The target is membrane-bound lytic murein transglycosylase F from Bacteroidota, possibly just one domain of it: MIYQESRFLPEIKSWAGAQGLMQLMPETAKRFGVHDITSPQENIRGGIQFLKWLDSRLALRIDDPEERLKFILASYNVGLGHVLDAMRLAEKNGKNPKVWEDNVDFYLLNKSKPIYFNDPVVQFGYCRGEEPYLYVTEILDRYEHYKNLME

The starting design was a 91-residue minibinder: MKKLSKSEKREKFYEDVIEYSINIFLHSDDIKDNISLLKEKEEEVKKTGSKDPEDLEEIKALKESIKKGKKRKIENIKNIVKAAKKYPKSQ

The predicted pose of the binder on its target:
């Protein structure tokens, strides 16, 4: 898994990816032992360690690395627990809990609604689903654009 | 349908405890985030004088999520204790 991680998140190693990571989750850096929030290198290291941890947890559920990346990005933005809830909602409603688009992303987006965040399968309750939903969409659009320029 | 060997039962015990521990961590992190979000929303409503039902519903939802998260965290702690009692070391 760790061997494959760098191949799945090439933007994280770039300047633009490192900047985005550093700006999005200061609280994550605290969790992974980053003590000096004014140190850009420590913030980047904490974010990369968190992404690796998310990948290891999600690999237990989603085998396809390209699909798993979508779940990793959402989990990075809103927290793994809420993404797991969205997967539970998807499965309960006859959708595929291992597929992002038109399956899990719908339930994460709508987890701000009482009919979903109060569902018995939900363990983490309410979240603002629009932010992680749009975050994943934006990153994937930029990744596809970048990949097309590399032809 | 498959019988678990003694080694497989031990491995399952450790896997369960690790999963409960991860859930405790996730709930602790989510509770902290929700407390921060609740504080921000309450301050925003106070400054603007908002009576928007969506703002009031979000405050209620955040408070309920904090309470639910604390309850779920305790449940996972109890599951660790229960698992330890079910598979105690004999020596």
């Amino acid at each position: 898994m760790i061997y494959q991680e760098s191949r799945f998140l090439p933007e994280i190693k770039s300047w633009a990816g490192a900047q985005g990571l550093m700006q999005l989750m200061p609280e994550t850096a605290k969790r992974f032992g980053v003590h000096d929030i004014t140190s850009p290198q420590e913030n980047i290291r904490g974010g990369i360690q968190f992404l690796k941890w998310l990948d290891s947890r999600l690999a237990l559920r989603i085998d396809d690395p390209e699909e798993r990346l979508k779940f990793i990005l959402a989990s990075y933005n809103v927290g793994l627990g809420h993404v797991l809830d969205a997967m539970r909602l998807a499965e309960k409603n006859g959708k595929n809990p291992k597929v992002w688009e038109d399956n899990v992303d719908f339930y994460l987006l709508n987890k701000s609604k009482p009919i979903y965040f109060n569902d018995p399968v939900v363990q983490f309750g309410y979240c603002r689903g629009e932010e992680p939903y749009l975050y994943v969409t934006e990153i994937l659009d930029r990744y596809e654009h970048y990949k097309n320029l590399m032809e | 349908m498959k019988k678990l060997s003694k080694s497989e039962k031990r491995e399952k015990f450790y896997e369960d405890v690790i999963e409960y521990s991860i859930n405790i961590f996730l709930h602790s992190d989510d509770i902290k985030d929700n407390i921060s979000l609740l504080k921000e929303k309450e301050e925003e409503v106070k400054k603007t004088g908002s009576k928007d039902p969506e703002d009031l519903e979000e405050i209620k939802a955040l408070k309920e999520s904090i309470k639910k998260g604390k309850k779920r965290k305790i449940e996972n702690i109890k599951n660790i204790v229960k698992a330890a009692k079910k598979y105690p070391k004999s020596q």

Every structure and binding outcome here was computed, and none was measured in a lab.

The site combined exposed aromatic side chains with several arginines, and the binder met it with two helices. On helix 1, Ile22 and Phe25 lay against target Trp53, while Leu26, His27 and Asp30 gathered around target Phe124 and Asp29 paired with target Arg31. On helix 2, Glu58, Ala61, Leu62 and Ser65 surrounded Tyr126 in a target loop. Each mutant was made from, and compared with, the best design so far, which I'll call the parent.

In this model, Ser65Phe with Lys68Thr appeared to leave the binder far worse at binding. On the parent's helix 2, Ser65 and Lys68 hydrogen-bonded to the backbone of target Tyr126 and Val122, respectively. The mutant could not be placed reliably, so I can only infer that phenylalanine was too bulky so close to the loop.

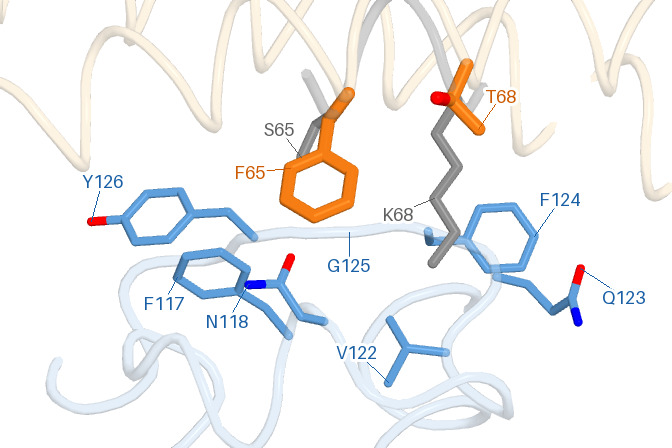
Ser65Phe and Lys68Thr near target Val122 and Tyr126, with old side chains in gray, new ones in orange and target residues in blue. Throughout, dashed lines are the polar contacts of just the one model drawn; some don't hold up in repeat predictions, and the text doesn't count them.

Binding was evaluated for Phe25Leu with Ser65Thr, and the pair was predicted to help. Thr65 kept the bond to the target's Tyr126 backbone and also touched Gly125, plausibly through its extra methyl group. Binder position 25 traded target Trp53 for Arg31, and binder Lys32 reached target Glu27. Either substitution could have been responsible, and both went into the new parent.

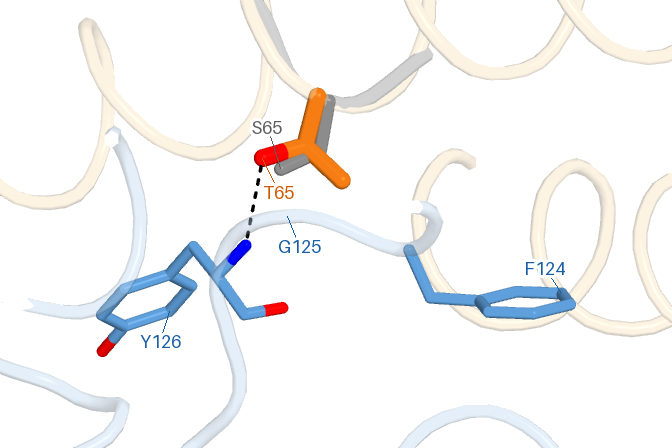
Ser65Thr beside target Phe124, Gly125 and Tyr126.

The Glu11Gln and His27Gln mutant was predicted to bind worse. Binder position 11 had no lasting target contact either way. Gln27 stayed against target Phe124, as histidine had, and both it and binder Asn23 gained hydrogen bonds to target Gln123. These contacts did not explain the decline.

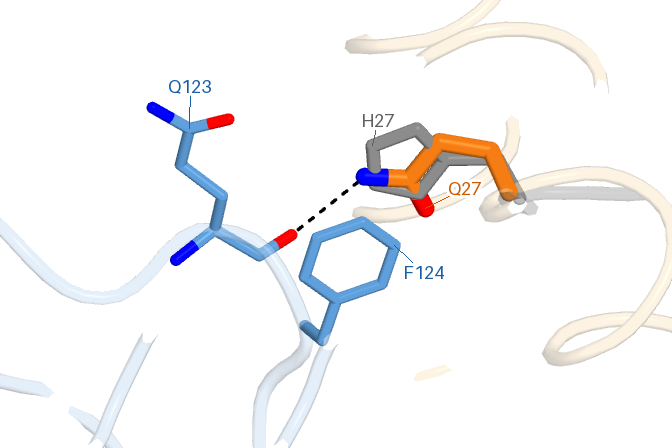
His27Gln beside target Gln123 and Phe124.

With Asp29Lys and Asp30Trp, predicted affinity fell steeply. In the parent, Asp29 hydrogen-bonded to target Thr28 and formed a salt bridge with Arg31, while Asp30 hydrogen-bonded to target His82. No dependable binding arrangement emerged for the mutant. Removing both acids and putting a positive charge near an arginine was a likely cause.

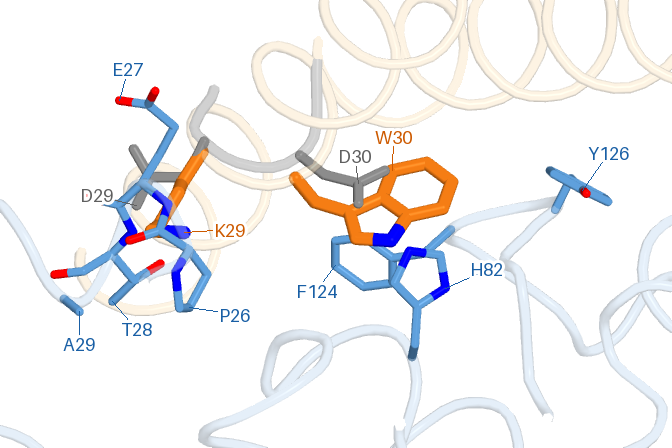
Asp29Lys and Asp30Trp, with the mutant laid onto the parent's pose, near target Glu27, Thr28, His82 and Phe124.

Glu64Ile with Arg72Asn appeared to leave modelled binding no better or worse. Binder position 64 only grazed target Asn118 with either side chain. Arg72 had bonded to the backbone of target Val122 and leaned on Gln123, whereas Asn72 bonded to the Gln123 backbone, perhaps an even trade. The parent was kept.

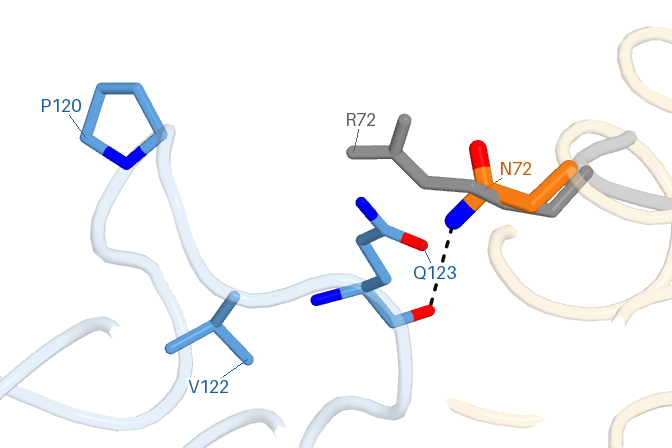
Arg72Asn near target Pro120, Val122 and Gln123.

Leu62Thr and Arg72Ser were evaluated together and hurt predicted binding. The shorter side chains nearly lost touch with target Tyr126 and Gln123, respectively, and binder Glu58 lost its hydrogen bond to Tyr126. Since position 72 had just tolerated a change, I would suspect the loss of leucine's nonpolar surface against the tyrosine.

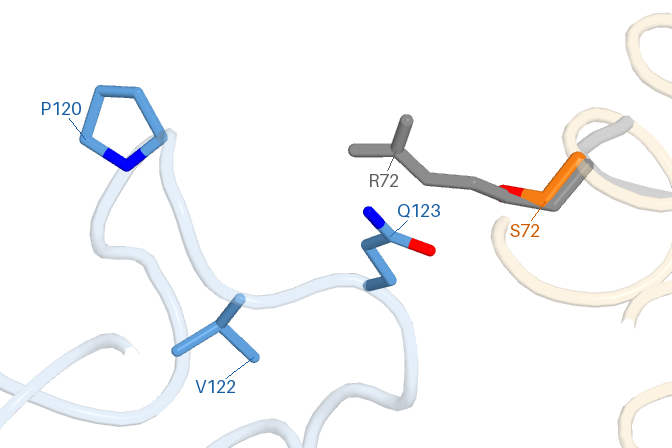
Arg72Ser near target Pro120, Val122 and Gln123.

The mutant carrying Asp29Tyr and Asp33Arg bound worse in the model. Tyr29 rested against target Arg31 but lacked aspartate's salt bridge and its bond to target Thr28. Arg33 left target Glu27 and hydrogen-bonded to His82 and the Val78 backbone, but also sat near the positive Arg31. The poorer charge match probably outweighed the new bonds.

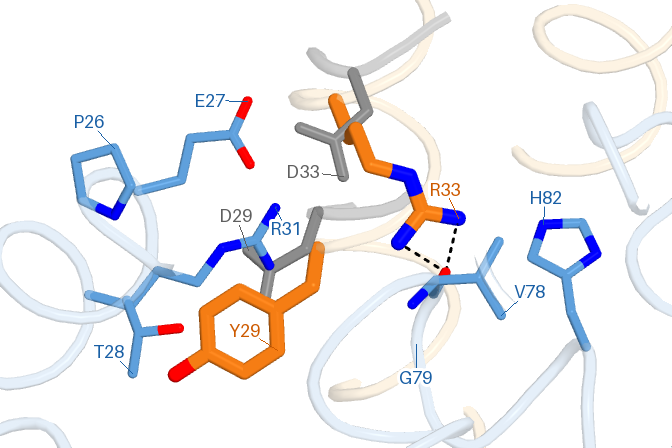
Asp29Tyr and Asp33Arg among target Glu27, Thr28, Arg31, Val78 and His82.

When the binder was modified by Ile22Asp and Leu25Met, its predicted affinity rose. Ile22 had simply lain against target Arg57, and aspartate kept that contact while adding a salt bridge. The longer, flexible Met25 touched both target Arg31 and Trp53, where leucine had reached only Arg31. Both changes made chemical sense, though neither was tested alone. This mutant became the parent, with Thr65 retained.

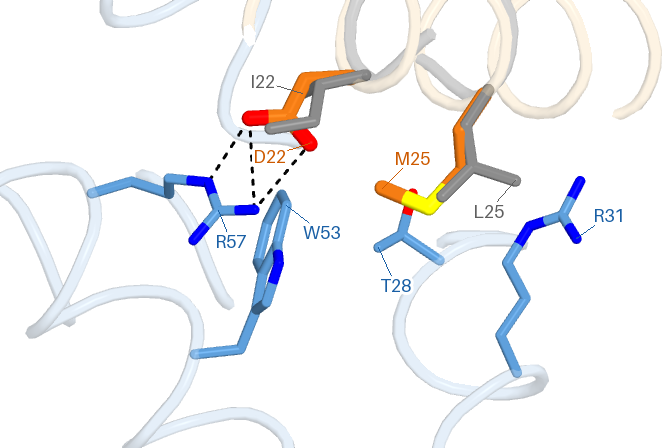
Ile22Asp and Leu25Met facing target Arg31, Trp53 and Arg57.

In the model, Glu19Gln with Asp33Ala left binding about where it was, and the parent stayed. Binder position 19 had no persistent target partner in either design. Asp33 had bonded to the backbone of target Glu27 while sitting near its negative side chain. Alanine only brushed that residue, so an attraction and a repulsion may have disappeared together.

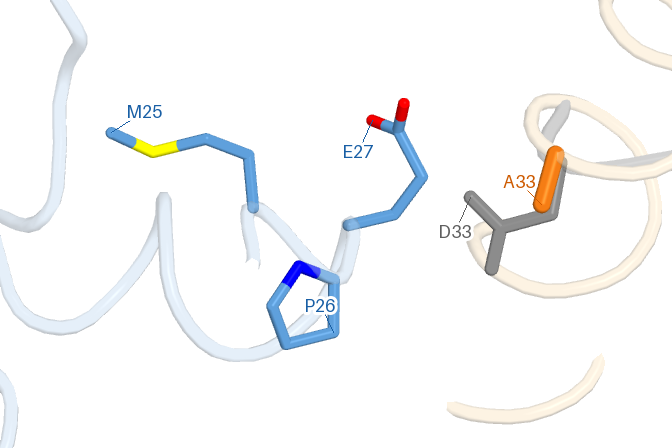
Asp33Ala near target Met25, Pro26 and Glu27.

Binding was computed for Asp29Glu with Asp30Tyr, which neither helped nor hurt. Glu29 preserved the salt bridge to target Arg31 but lost the bonds to Thr28. Tyr30 gave up target His82, bonded to the backbone of Leu80 and Gly81, and stayed against Phe124. Other contacts came and went, including a new salt bridge from binder Glu19 to target Arg88. A large ring could apparently fit at position 30, but neither substitution was kept.

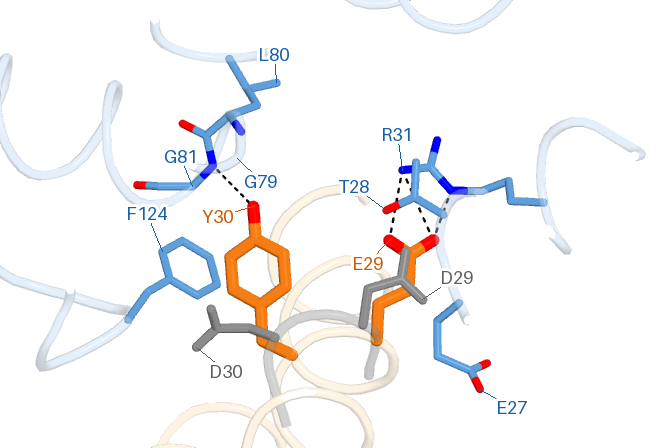
Asp29Glu and Asp30Tyr near target Arg31, Leu80, Gly81 and Phe124.

The His27Phe and Ala61Leu mutant was expected to bind worse. Phe27 retained contact with target Phe124 and added Gln123, which binder Arg72 no longer touched. Leu61 met target Phe117 and Tyr126, just as alanine had. Crowding was possible, but the contacts offered no clear cause.

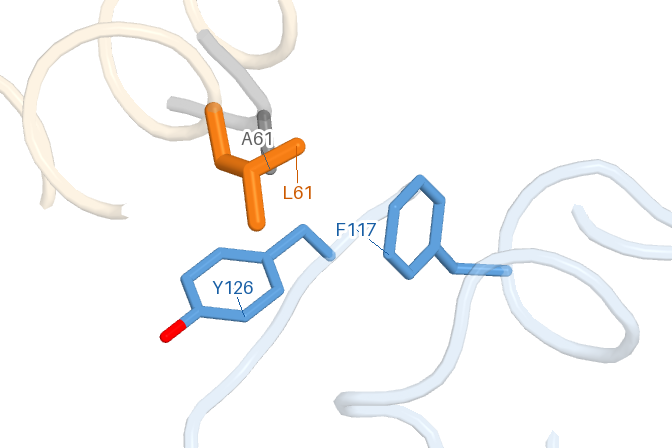
Ala61Leu beside target Phe117 and Tyr126.

After Asp30Gly and Glu58Gln, computed affinity dropped sharply. Gly30 lost the contacts with target His82 and Phe124, and neighbouring Asp29 lost a bond to target Thr28. Gln58 still touched target Tyr126, but without glutamate's hydrogen bond to it or the salt bridge to target Arg128. Both helices thus lost polar contacts, and glycine may also have loosened helix 1.

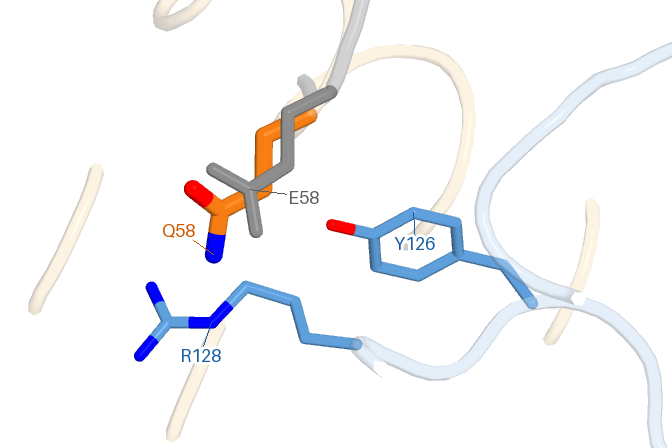
Glu58Gln beside target Tyr126 and Arg128.

Ile18His with Met25Trp appeared to make no real difference to predicted binding. Binder position 18 lost only a glancing contact with target Arg57. Trp25 kept methionine's partners and spread onto target Thr28 and Phe32, but binder Asp29 lost its salt bridge to Arg31, and binder Asp22 sat less snugly against Arg57. The gains and losses may have cancelled, and the parent was unchanged.

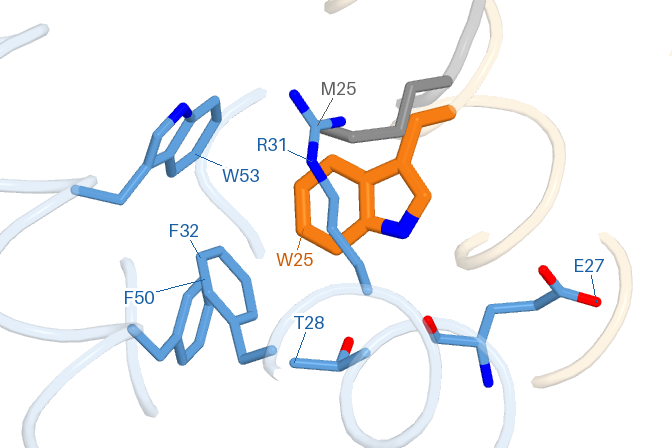
Met25Trp among target Thr28, Arg31, Phe32 and Trp53.

Asp22Tyr and Glu58Ile, evaluated as a pair, hurt predicted binding badly. Tyr22 lay against target Trp53 instead of Arg57, Ile58 kept only nonpolar contact with target Tyr126, and the binder shifted on the target. The salt bridges to Arg57 and Arg128 were both gone, suggesting that these acids had helped hold the parent in position.

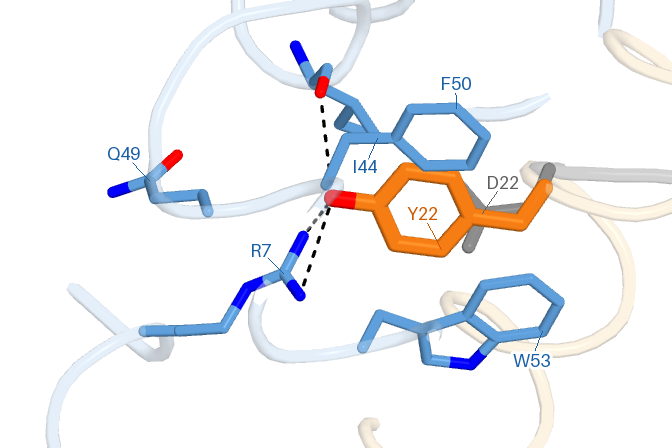
Asp22Tyr near target Gln49, Phe50 and Trp53, with the parent laid onto the new pose.

The Met25Gln and His27Thr mutant bound less well in the prediction. Gln25 kept target Arg31 but lost Trp53, and Thr27 scarcely reached target Phe124. Poorer coverage of these aromatic rings was a reasonable explanation, even though binder Arg72 picked up contact with Phe124.

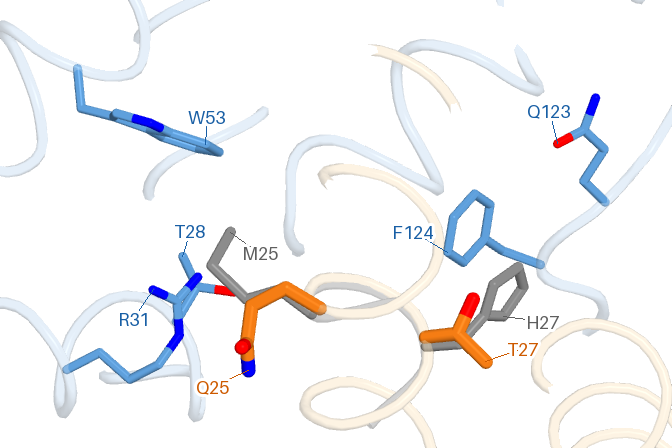
Met25Gln and His27Thr near target Arg31, Trp53, Gln123 and Phe124.

With Leu62Asn and Glu64Pro in place, modelled affinity fell. Asn62 lost leucine's contact with target Tyr126, and binder Glu58 again lost its hydrogen bond to that residue. Position 64 gave up only a marginal contact with target Asn118, although proline could also have distorted helix 2.

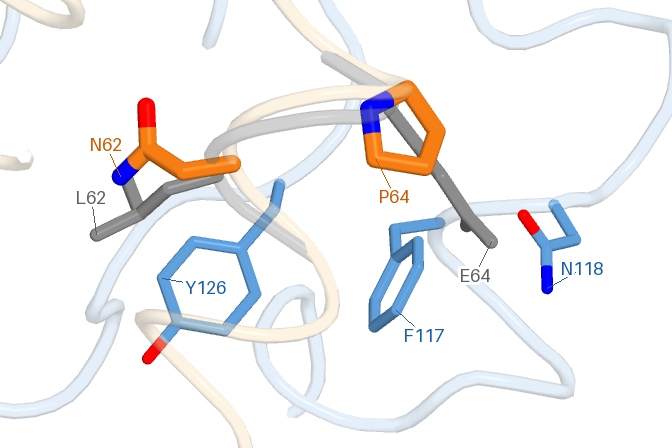
Leu62Asn and Glu64Pro near target Phe117, Asn118 and Tyr126.

In this model, Leu26Ile with Glu40Asp appeared to weaken binding. Ile26 kept target Leu80 and Phe124 and added Trp53, while binder Asp29 lost a hydrogen bond to target Thr28. Binder position 40 had no stable target contact before or after. Both new residues favor helices less than the old ones, which may have mattered, but the contacts did not settle it.

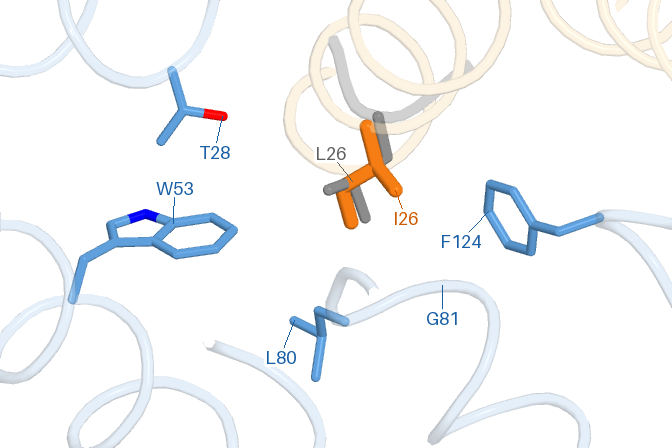
Leu26Ile among target Thr28, Trp53, Leu80 and Phe124.

Binding was evaluated for Leu37Ile with Leu62His, which were predicted to hurt it. Binder position 37 stayed peripheral, skimming target Met25 instead of Arg128. His62 still lay against target Tyr126, yet binder Glu58 lost its bond to that tyrosine, and binder Asp29 lost one to target Thr28. Merely touching the ring may not have replaced leucine's shape and nonpolar character.

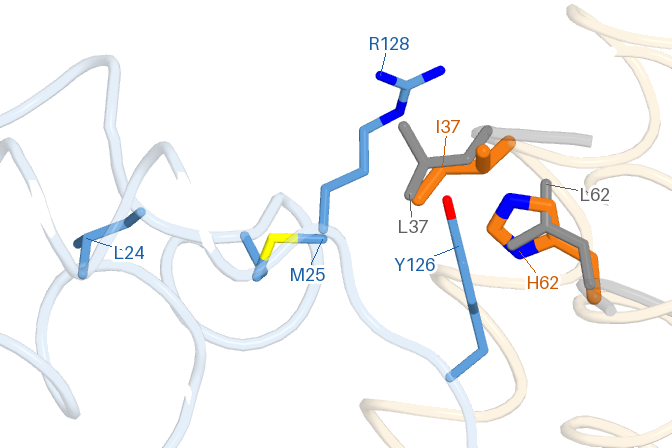
Leu37Ile and Leu62His near target Met25, Tyr126 and Arg128.

The best design overall came from the Ile22Asp and Leu25Met mutant. It differed from the start by Ile22Asp, Phe25Met and Ser65Thr, had a confidently modelled interface, and was predicted to bind far better: MKKLSKSEKREKFYEDVIEYSDNIMLHSDDIKDNISLLKEKEEEVKKTGSKDPEDLEEIKALKETIKKGKKRKIENIKNIVKAAKKYPKSQ

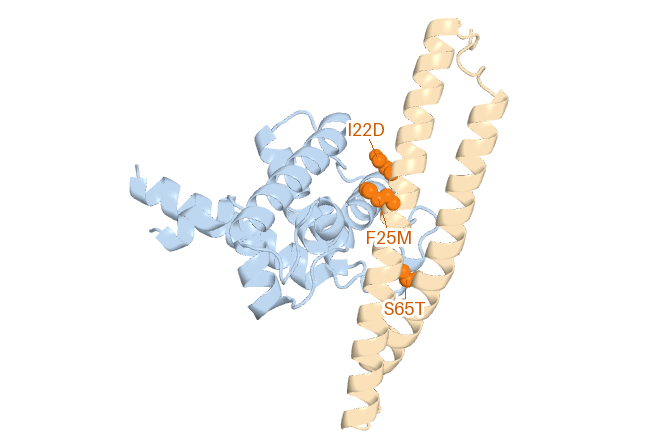
The final complex, with the target in pale blue, the binder in pale orange, and Ile22Asp, Phe25Met and Ser65Thr as orange spheres.

For your own designs, the predictions favored acids facing the target's arginines: binder Asp22 at Arg57, Asp29 (or glutamate) at Arg31, and Glu58 at Arg128. They also favored well-fitted cover for the target's aromatic rings, with binder Met25 reaching Trp53, Leu26 and His27 against Phe124, and Ala61 and Leu62 against Tyr126. Binder position 65 suited a small hydroxyl side chain that could bond to the loop backbone, and position 30 suited one that could hydrogen-bond near target His82 while touching Phe124. Binder positions 18, 19, 33, 64 and 72 each tolerated at least one change.

Because substitutions came in pairs, these individual preferences remain inferences. The predictions argued against removing the acids at binder positions 22, 29 and 58, adding much bulk at 61 or 65, or putting glycine or proline into the contact helices. They also argued against polar replacements for Leu62, each of which came with the loss of the hydrogen bond from binder Glu58 to target Tyr126.